Side-chain replacements in a nanobody against a PEGA domain-containing protein

The target is a PEGA domain-containing protein from Alcaligenaceae.

Target sequence: MAVRVAVRPWGEVLINGRSRGVSPPLREISLAPGRYQVTVRNASAGDHSMTLTVAPDRPAVISHEFK

Starting nanobody, numbered sequentially along the chain: QVQLQESGGGLVQAGGSLRLSCVASGRTSGLDIDVWFRQAPGKERKFVAAIVLGVLVYAESVKGRFTISRDNAKNTVHLQMNSLKPEDTAVYYCHSYDLRRREQYWGKGTQVTVSS

Here is the predicted structure of the unmutated complex.
Amino acid sequence: MAVRVAVRPWGEVLINGRSRGVSPPLREISLAPGRYQVTVRNASAGDHSMTLTVAPDRPAVISHEFK
Amino acid sequence: QVQLQESGGGLVQAGGSLRLSCVASGRTSGLDIDVWFRQAPGKERKFVAAIVLGVLVYAESVKGRFTISRDNAKNTVHLQMNSLKPEDTAVYYCHSYDLRRREQYWGKGTQVTVSS
Repeated sequence: MAVRVAVRPWGEVLINGRSRGVSPPLREISLAPGRYQVTVRNASAGDHSMTLTVAPDRPAVISHEFK
Repeated sequence: QVQLQESGGGLVQAGGSLRLSCVASGRTSGLDIDVWFRQAPGKERKFVAAIVLGVLVYAESVKGRFTISRDNAKNTVHLQMNSLKPEDTAVYYCHSYDLRRREQYWGKGTQVTVSS
């Protein structure tokens, strides 16, 4: 399943504790259906965490805006 | 250790231009993310522009008027500010982040004042 990623101005995206890269340029992560712990990390603003559920019939997005 | 120093601020008439510079000194390899912030009196610090692994990102309020760039040979990040407005008046701070070392650095700021 393709999960769209949009972090402004930027953030490192961690899925279950593992870095998947920095958005931007990261725009998409492929994840199997299931539940995931997501952290979006920005050096000046800190961490923002969420639980993400990925399902076959439901689009999922990792989105966050740091000030 | 990395030190950042801004320059290029000053007083300018509305509609004018300024070019800010942020020079990095010390161990400058691995600075992966460069950011300009600004803080107006009595307000929270706000994002202005960034270079993130080569991708340029701008706040909506400055898009089309400001341009961020980096001179790697001189370890300098620039902010070209055109069509300046009184609401651009603020202290401008540069910020850099080393992803590998997980280390962030801040400059001391440079004042920009735009008169009407």

All structures and outcomes described here are predictions from models, and none has been checked by experiment.

1. Together, Y97F and R102K are predicted to be very harmful. In the starting binder's CDR3, Tyr97 rests against target Trp10 and Ala43, while Arg102 forms a salt bridge with target Glu12 and lies near the like-charged target Arg41. The variant, which lacks the tyrosine hydroxyl and trades guanidinium for an amine, cannot be placed reliably. Either replacement could be responsible, and the starting design remains the current lead.

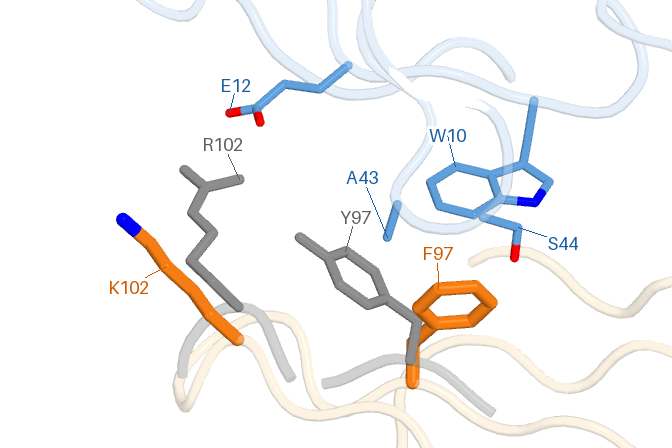
Y97F and R102K near target Trp10, Glu12, Ala43 and Ser44, with old side chains in gray, new ones in orange and target residues in blue. In every panel, a dashed line is a polar contact in that particular model; a bond that most other predictions lack is treated as absent in the text.

2. L53F, in CDR2, outperforms the starting design in silico and becomes the current lead. Leucine and phenylalanine both lie against target Val22 and Pro25. Since the partners are unchanged, the gain probably comes from a broader ring covering the same nonpolar patch more fully.

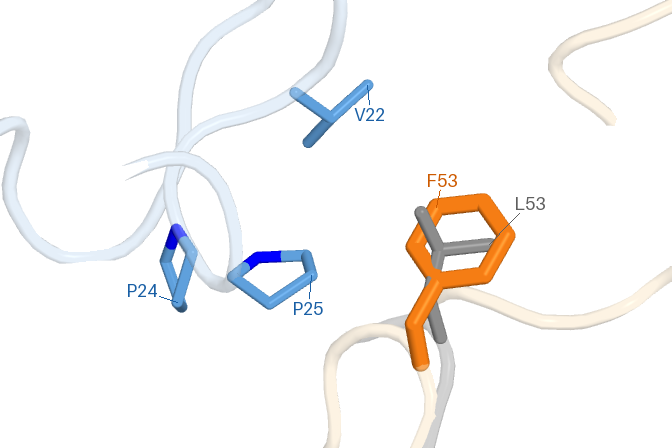
L53F beside target Val22, Pro24 and Pro25.

3. F53Y gives a much poorer predicted binder and is discarded. The ring that covers target Val22 and Pro25 acquires only a hydroxyl, yet no dependable binding arrangement emerges. This greasy patch may offer the hydroxyl neither room nor a hydrogen-bond partner.

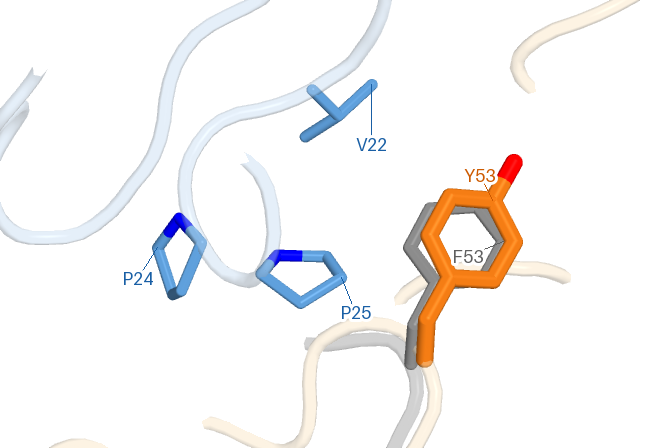
F53Y with target Val22, Pro24 and Pro25.

4. With H95I, in CDR3, the nanobody underperforms badly in silico. His95 only grazes target Ala43 and Ser44, and the isoleucine variant has no well-defined position on the target. Such light contact does not explain the loss; histidine may instead support the loop's shape. It is retained.

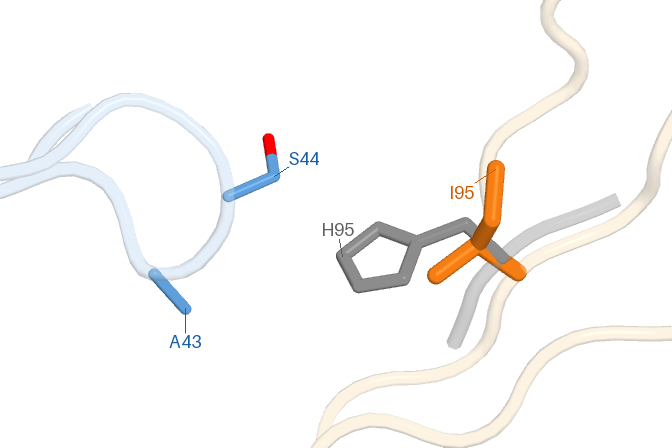
H95I near target Ala43 and Ser44.

5. The combination of I33V in CDR1 with V52I and V55I in CDR2 is predicted to be strongly harmful. In the current lead, Ile33 touches target Trp10, Val52 touches Trp10 and Pro24, and Val55 touches Pro24. Each replacement adds or removes just one carbon, but the modelled complex becomes uncertain. The fit may be tight here, though no single replacement can be blamed, and none is kept.

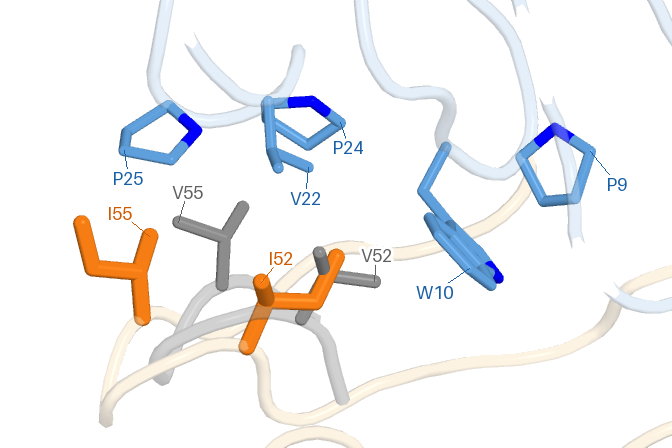
V52I and V55I among target Pro9, Trp10, Val22, Pro24 and Pro25.

6. I33M alone makes a far poorer predicted binder than the current lead. Isoleucine sits against target Trp10, whereas methionine yields no trustworthy complex. Both are hydrophobic, which suggests that the indole is better matched by a compact, branched side chain than by a long, flexible one.

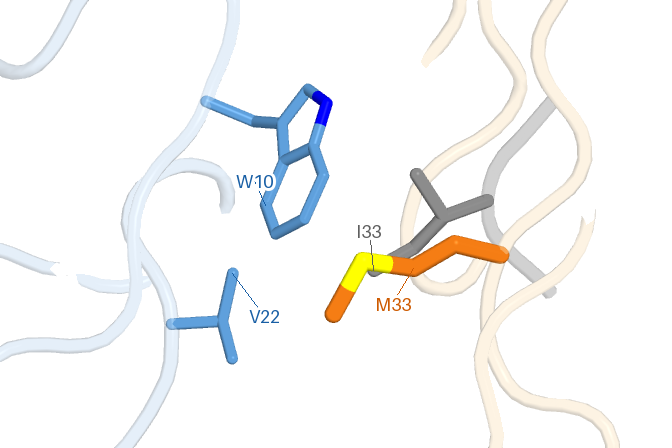
I33M next to target Trp10 and Val22.

7. A variant carrying Y58S, Y97F and R102S underperforms by a wide margin in silico and is dropped. In the current lead, Tyr58 of CDR2 hydrogen-bonds through its backbone to target Arg8, Tyr97 meets Trp10 and Ala43, and Arg102 pairs with Glu12. The variant's placement is unresolved. Serine could keep the backbone bond but cannot form the salt bridge, so lost charge is one plausible cause among several.

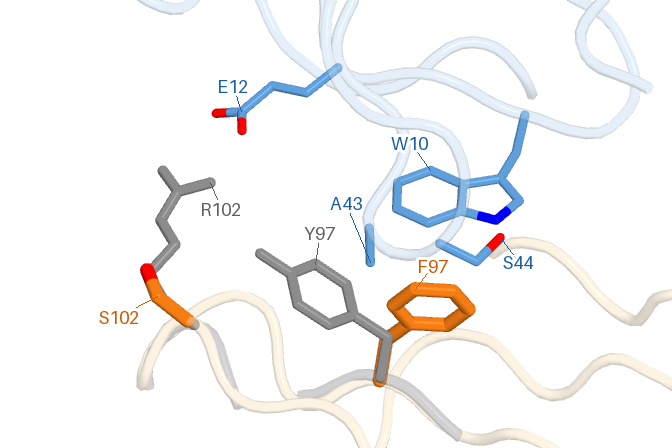
Y97F and R102S, laid onto the earlier design's pose, with target Trp10, Glu12, Ala43 and Ser44.

8. On its own, R102A is predicted to be very harmful. Alanine has neither the reach nor the charge to pair with target Glu12, and the nanobody no longer docks convincingly. This isolates Arg102 as important in the current lead, probably through that salt bridge, and it stays.

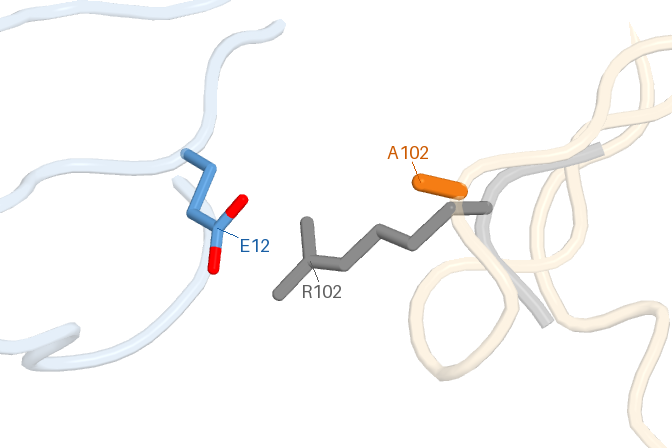
R102A opposite target Glu12.

9. Pairing F53I with L99Y in CDR3 produces a much poorer predicted binder. Binder Ile53 still meets target Val22 and Pro25, and Tyr99 keeps leucine's contact with Val22 while also reaching Glu12. Elsewhere, the backbone bond from Tyr58 to target Arg8 disappears, as does a like-charge approach between binder Lys63 and Arg8. Thinner coverage at position 53 or the lost bond may outweigh these apparent gains. Neither replacement is kept.

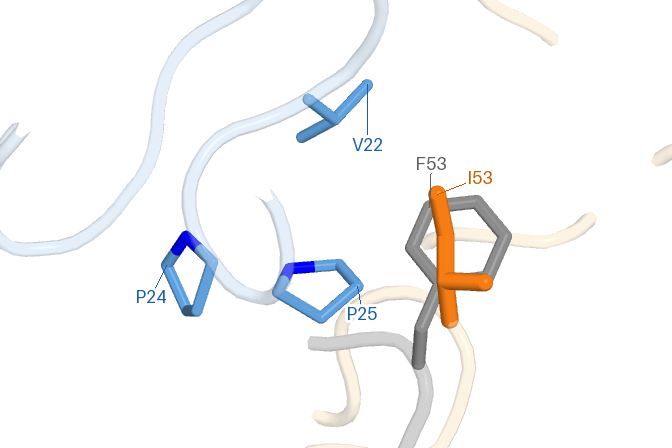
F53I against target Val22, Pro24 and Pro25.

10. Y58H with L99K is predicted to be helpful, and both enter the current lead. His58 preserves the backbone bond to target Arg8. Lys99 touches target Val22, as leucine did, and also lies against Glu12 and forms a salt bridge with it, while Arg102 loses its own. Binder Phe47 gains contact with target Lys67, and binder Val57 with Arg8. Lysine's hydrocarbon stem and charged tip seem suited to neighboring nonpolar and acidic residues, although the credit cannot be divided between the replacements.

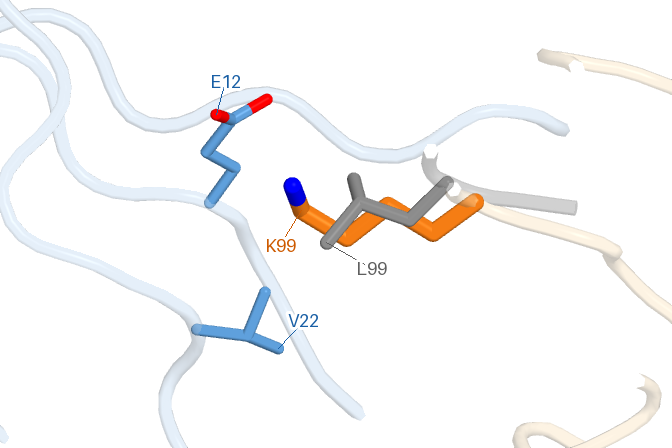
L99K with target Glu12 and Val22.

11. Introduced together, I33V, F53L and H58Y underperform severely in silico. They alter the binder residues facing target Trp10, the Val22 and Pro25 patch, and Arg8, respectively, and leave no credible complex. Leu53 and Tyr58 both occur in the starting design, which casts suspicion on the shortened residue 33 without isolating it. The current lead is unchanged.

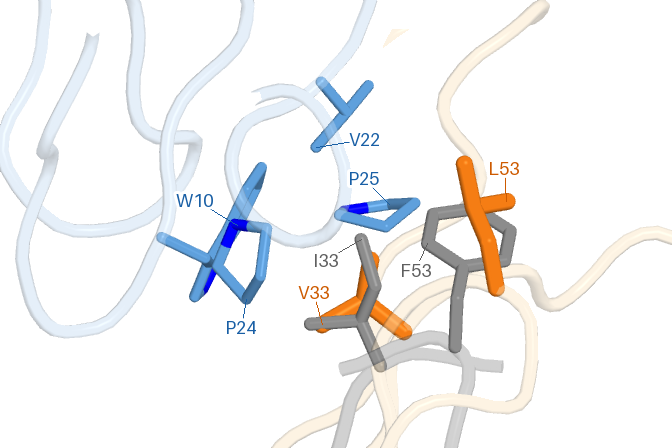
F53L and I33V with target Trp10, Val22, Pro24 and Pro25.

12. F53P is predicted to be highly harmful, so phenylalanine stays. Proline removes the aromatic ring from target Val22 and Pro25 and constrains the CDR2 backbone. Either effect could explain why the model cannot settle on a binding mode.

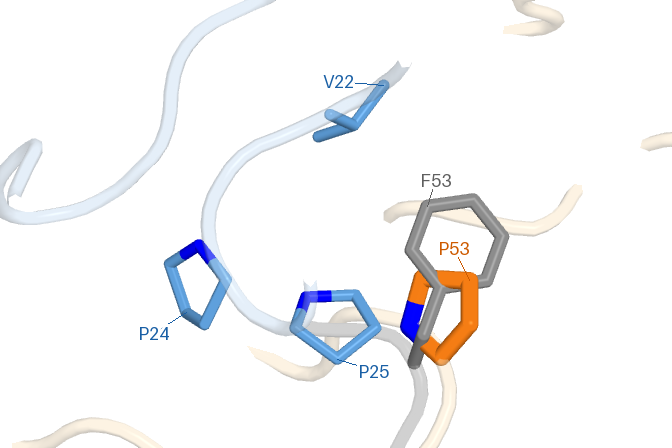
F53P facing target Val22, Pro24 and Pro25.

13. The variant with V57G in CDR2 and Y97N is a far poorer predicted binder and is set aside. Binder Val57 ordinarily lies on target Arg8 and Pro9, and Tyr97 on Trp10 and Ala43. Glycine and asparagine strip nonpolar surface from both sites, a likely reason that the variant's position is uncertain, though their separate effects are unknown.

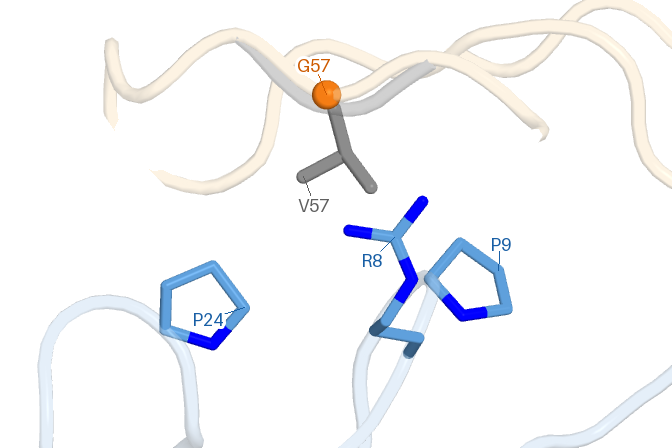
V57G, laid onto the earlier design's pose, with target Arg8, Pro9 and Pro24.

14. Combining F53M, Y97L and K99N leads to heavy underperformance in silico. The binder gives up the ring on target Val22 and Pro25, the ring on Trp10 and Ala43, and the charge paired with Glu12. No reliable complex remains to show which loss matters most, and none of the replacements is carried forward.

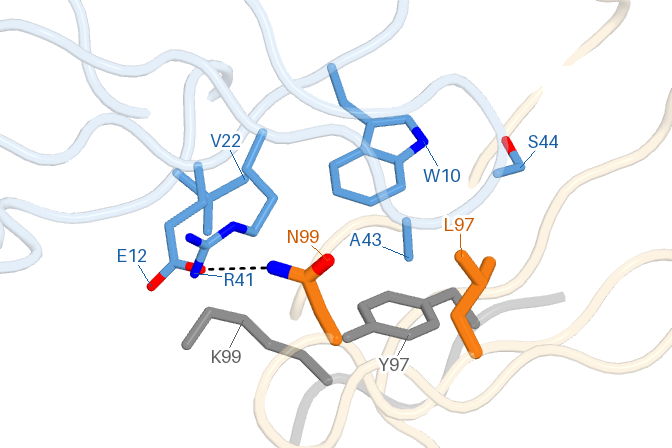
K99N and Y97L with target Trp10, Glu12, Val22, Arg41, Ala43 and Ser44.

15. I33V and H58Y, this time with Phe53 intact, are predicted to be very harmful. The docking is again uncertain, so the loss in variant 11 does not require F53L. Position 58 bonds to target Arg8 through its backbone, as tyrosine did in earlier leads, making weaker packing of Val33 on target Trp10 the likelier, though unproven, cause. The current lead stands.

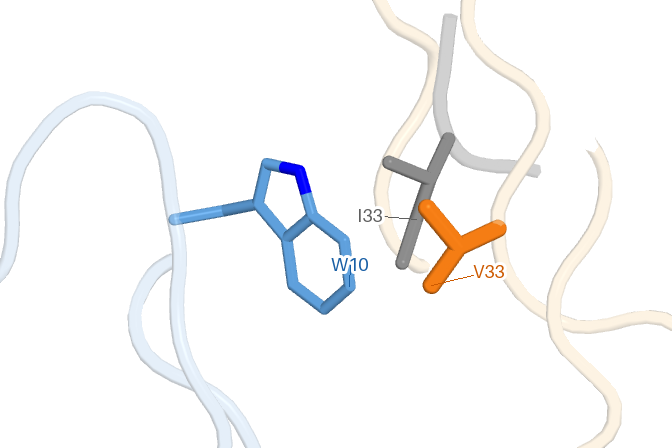
I33V beside target Trp10.

16. With A50Y in CDR2 and Y97V, the nanobody is a much poorer predicted binder. Ala50 only brushes target Pro9, so a tyrosine there may crowd the interface, while valine has less surface than Tyr97 to offer target Trp10 and Ala43. The variant finds no convincing placement, and both replacements are discarded.

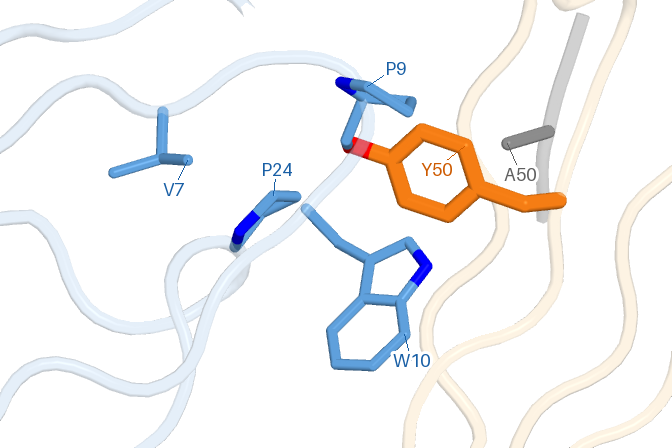
A50Y near target Val7, Pro9, Trp10 and Pro24.

17. V35L in CDR1, V52A and Y97F together underperform sharply in silico and are not kept. All three positions border target Trp10: Val35 skims it, Val52 meets it along with Pro24, and Tyr97 along with Ala43. Reshaping these surroundings may spoil the fit to the indole, but the predicted complex is too uncertain to tell.

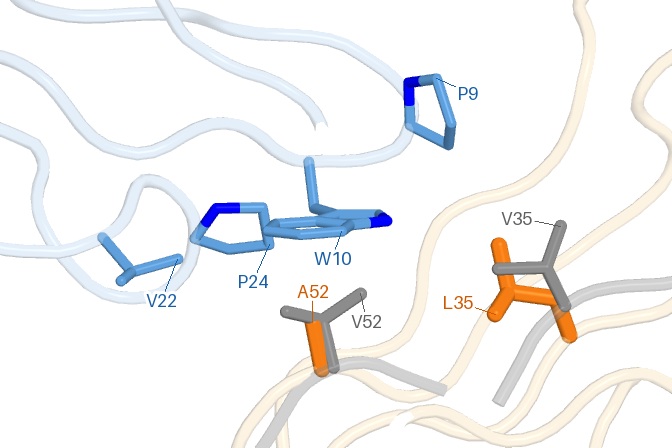
V52A and V35L around target Pro9, Trp10, Val22 and Pro24.

18. D34N in CDR1, A59K in CDR2 and R101L in CDR3 are jointly predicted to be helpful and define the new current lead. Binder positions 34 and 101 make no persistent target contact before or after. Where Ala59 merely grazed target Arg8, Lys59 reaches Glu65 and forms a salt bridge. Binder Phe47 also gains target Phe66, while Val57 loses Pro9. The new charge pair is the most visible explanation, although the other replacements may act indirectly.

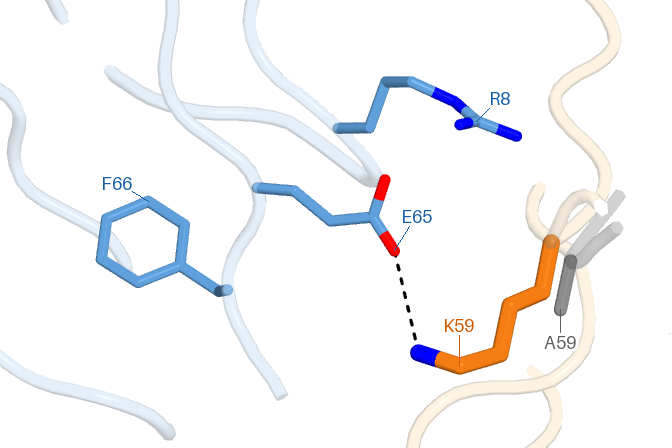
A59K with target Arg8, Glu65 and Phe66.

19. K59R with K99F outperforms the current lead in silico, and both are adopted. Arg59 maintains the salt bridge to target Glu65. Phe99 still lies against target Glu12 and Val22 but has no charge, and Arg102 resumes its salt bridge with Glu12. This may be a better division of labor, with a ring for packing and an arginine for charge pairing, though neither replacement is tested alone.

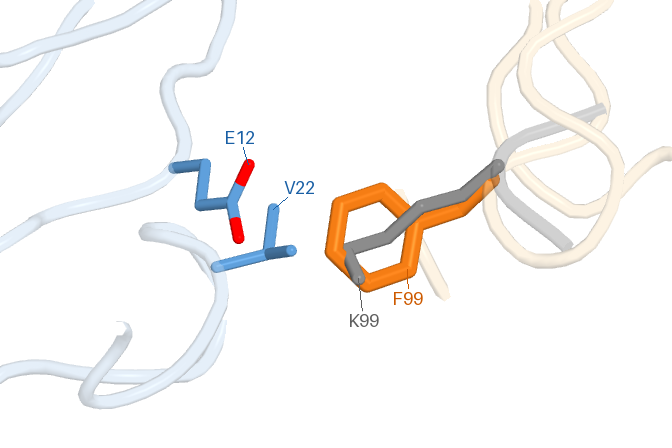
K99F next to target Glu12 and Val22.

Variant 19 is the best design overall and a far better predicted binder than the start, with a confidently modelled interface. It differs from the starting nanobody by D34N, L53F, Y58H, A59R, L99F and R101L.

Final sequence: QVQLQESGGGLVQAGGSLRLSCVASGRTSGLDINVWFRQAPGKERKFVAAIVFGVLVHRESVKGRFTISRDNAKNTVHLQMNSLKPEDTAVYYCHSYDFRLREQYWGKGTQVTVSS

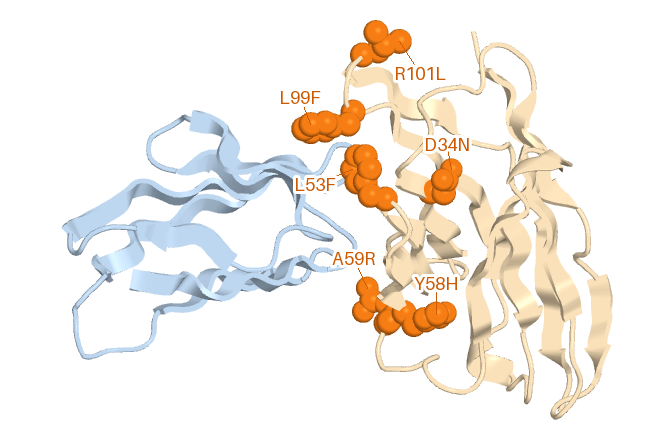
The whole final complex, with the target in pale blue, the binder in pale orange and side chains that differ from the start as orange spheres.

The predictions favor close nonpolar packing on the target's loops. Binder Ile33, Val52 and Tyr97 surround target Trp10, while Val52, Val55 and Val57 cover Pro24. Phenylalanine is the preferred residue among those tried at position 53, over target Val22 and Pro25, and Phe99 adds another ring beside Val22. Binder Gln104 hydrogen-bonds to the backbone of target Ala43. The framework contributes too: Trp106 rests on target Ser44, and Phe47 contacts Arg8, Pro9, Glu65 and Phe66 and makes a backbone hydrogen bond with Lys67.

Around this packing, the predictions favor long, positively charged side chains facing the target's glutamates, with Arg102 at Glu12 and Arg59 at Glu65. Every lead also keeps the backbone bond from binder position 58 to target Arg8.

The clearest replacements to avoid, each predicted to be very harmful alone, are tyrosine or proline at 53, methionine at 33, isoleucine at 95 and alanine at 102. Every variant that shortens Ile33 or replaces Tyr97 also fares badly, but always alongside other replacements, so the case for preserving those features is suggestive rather than settled.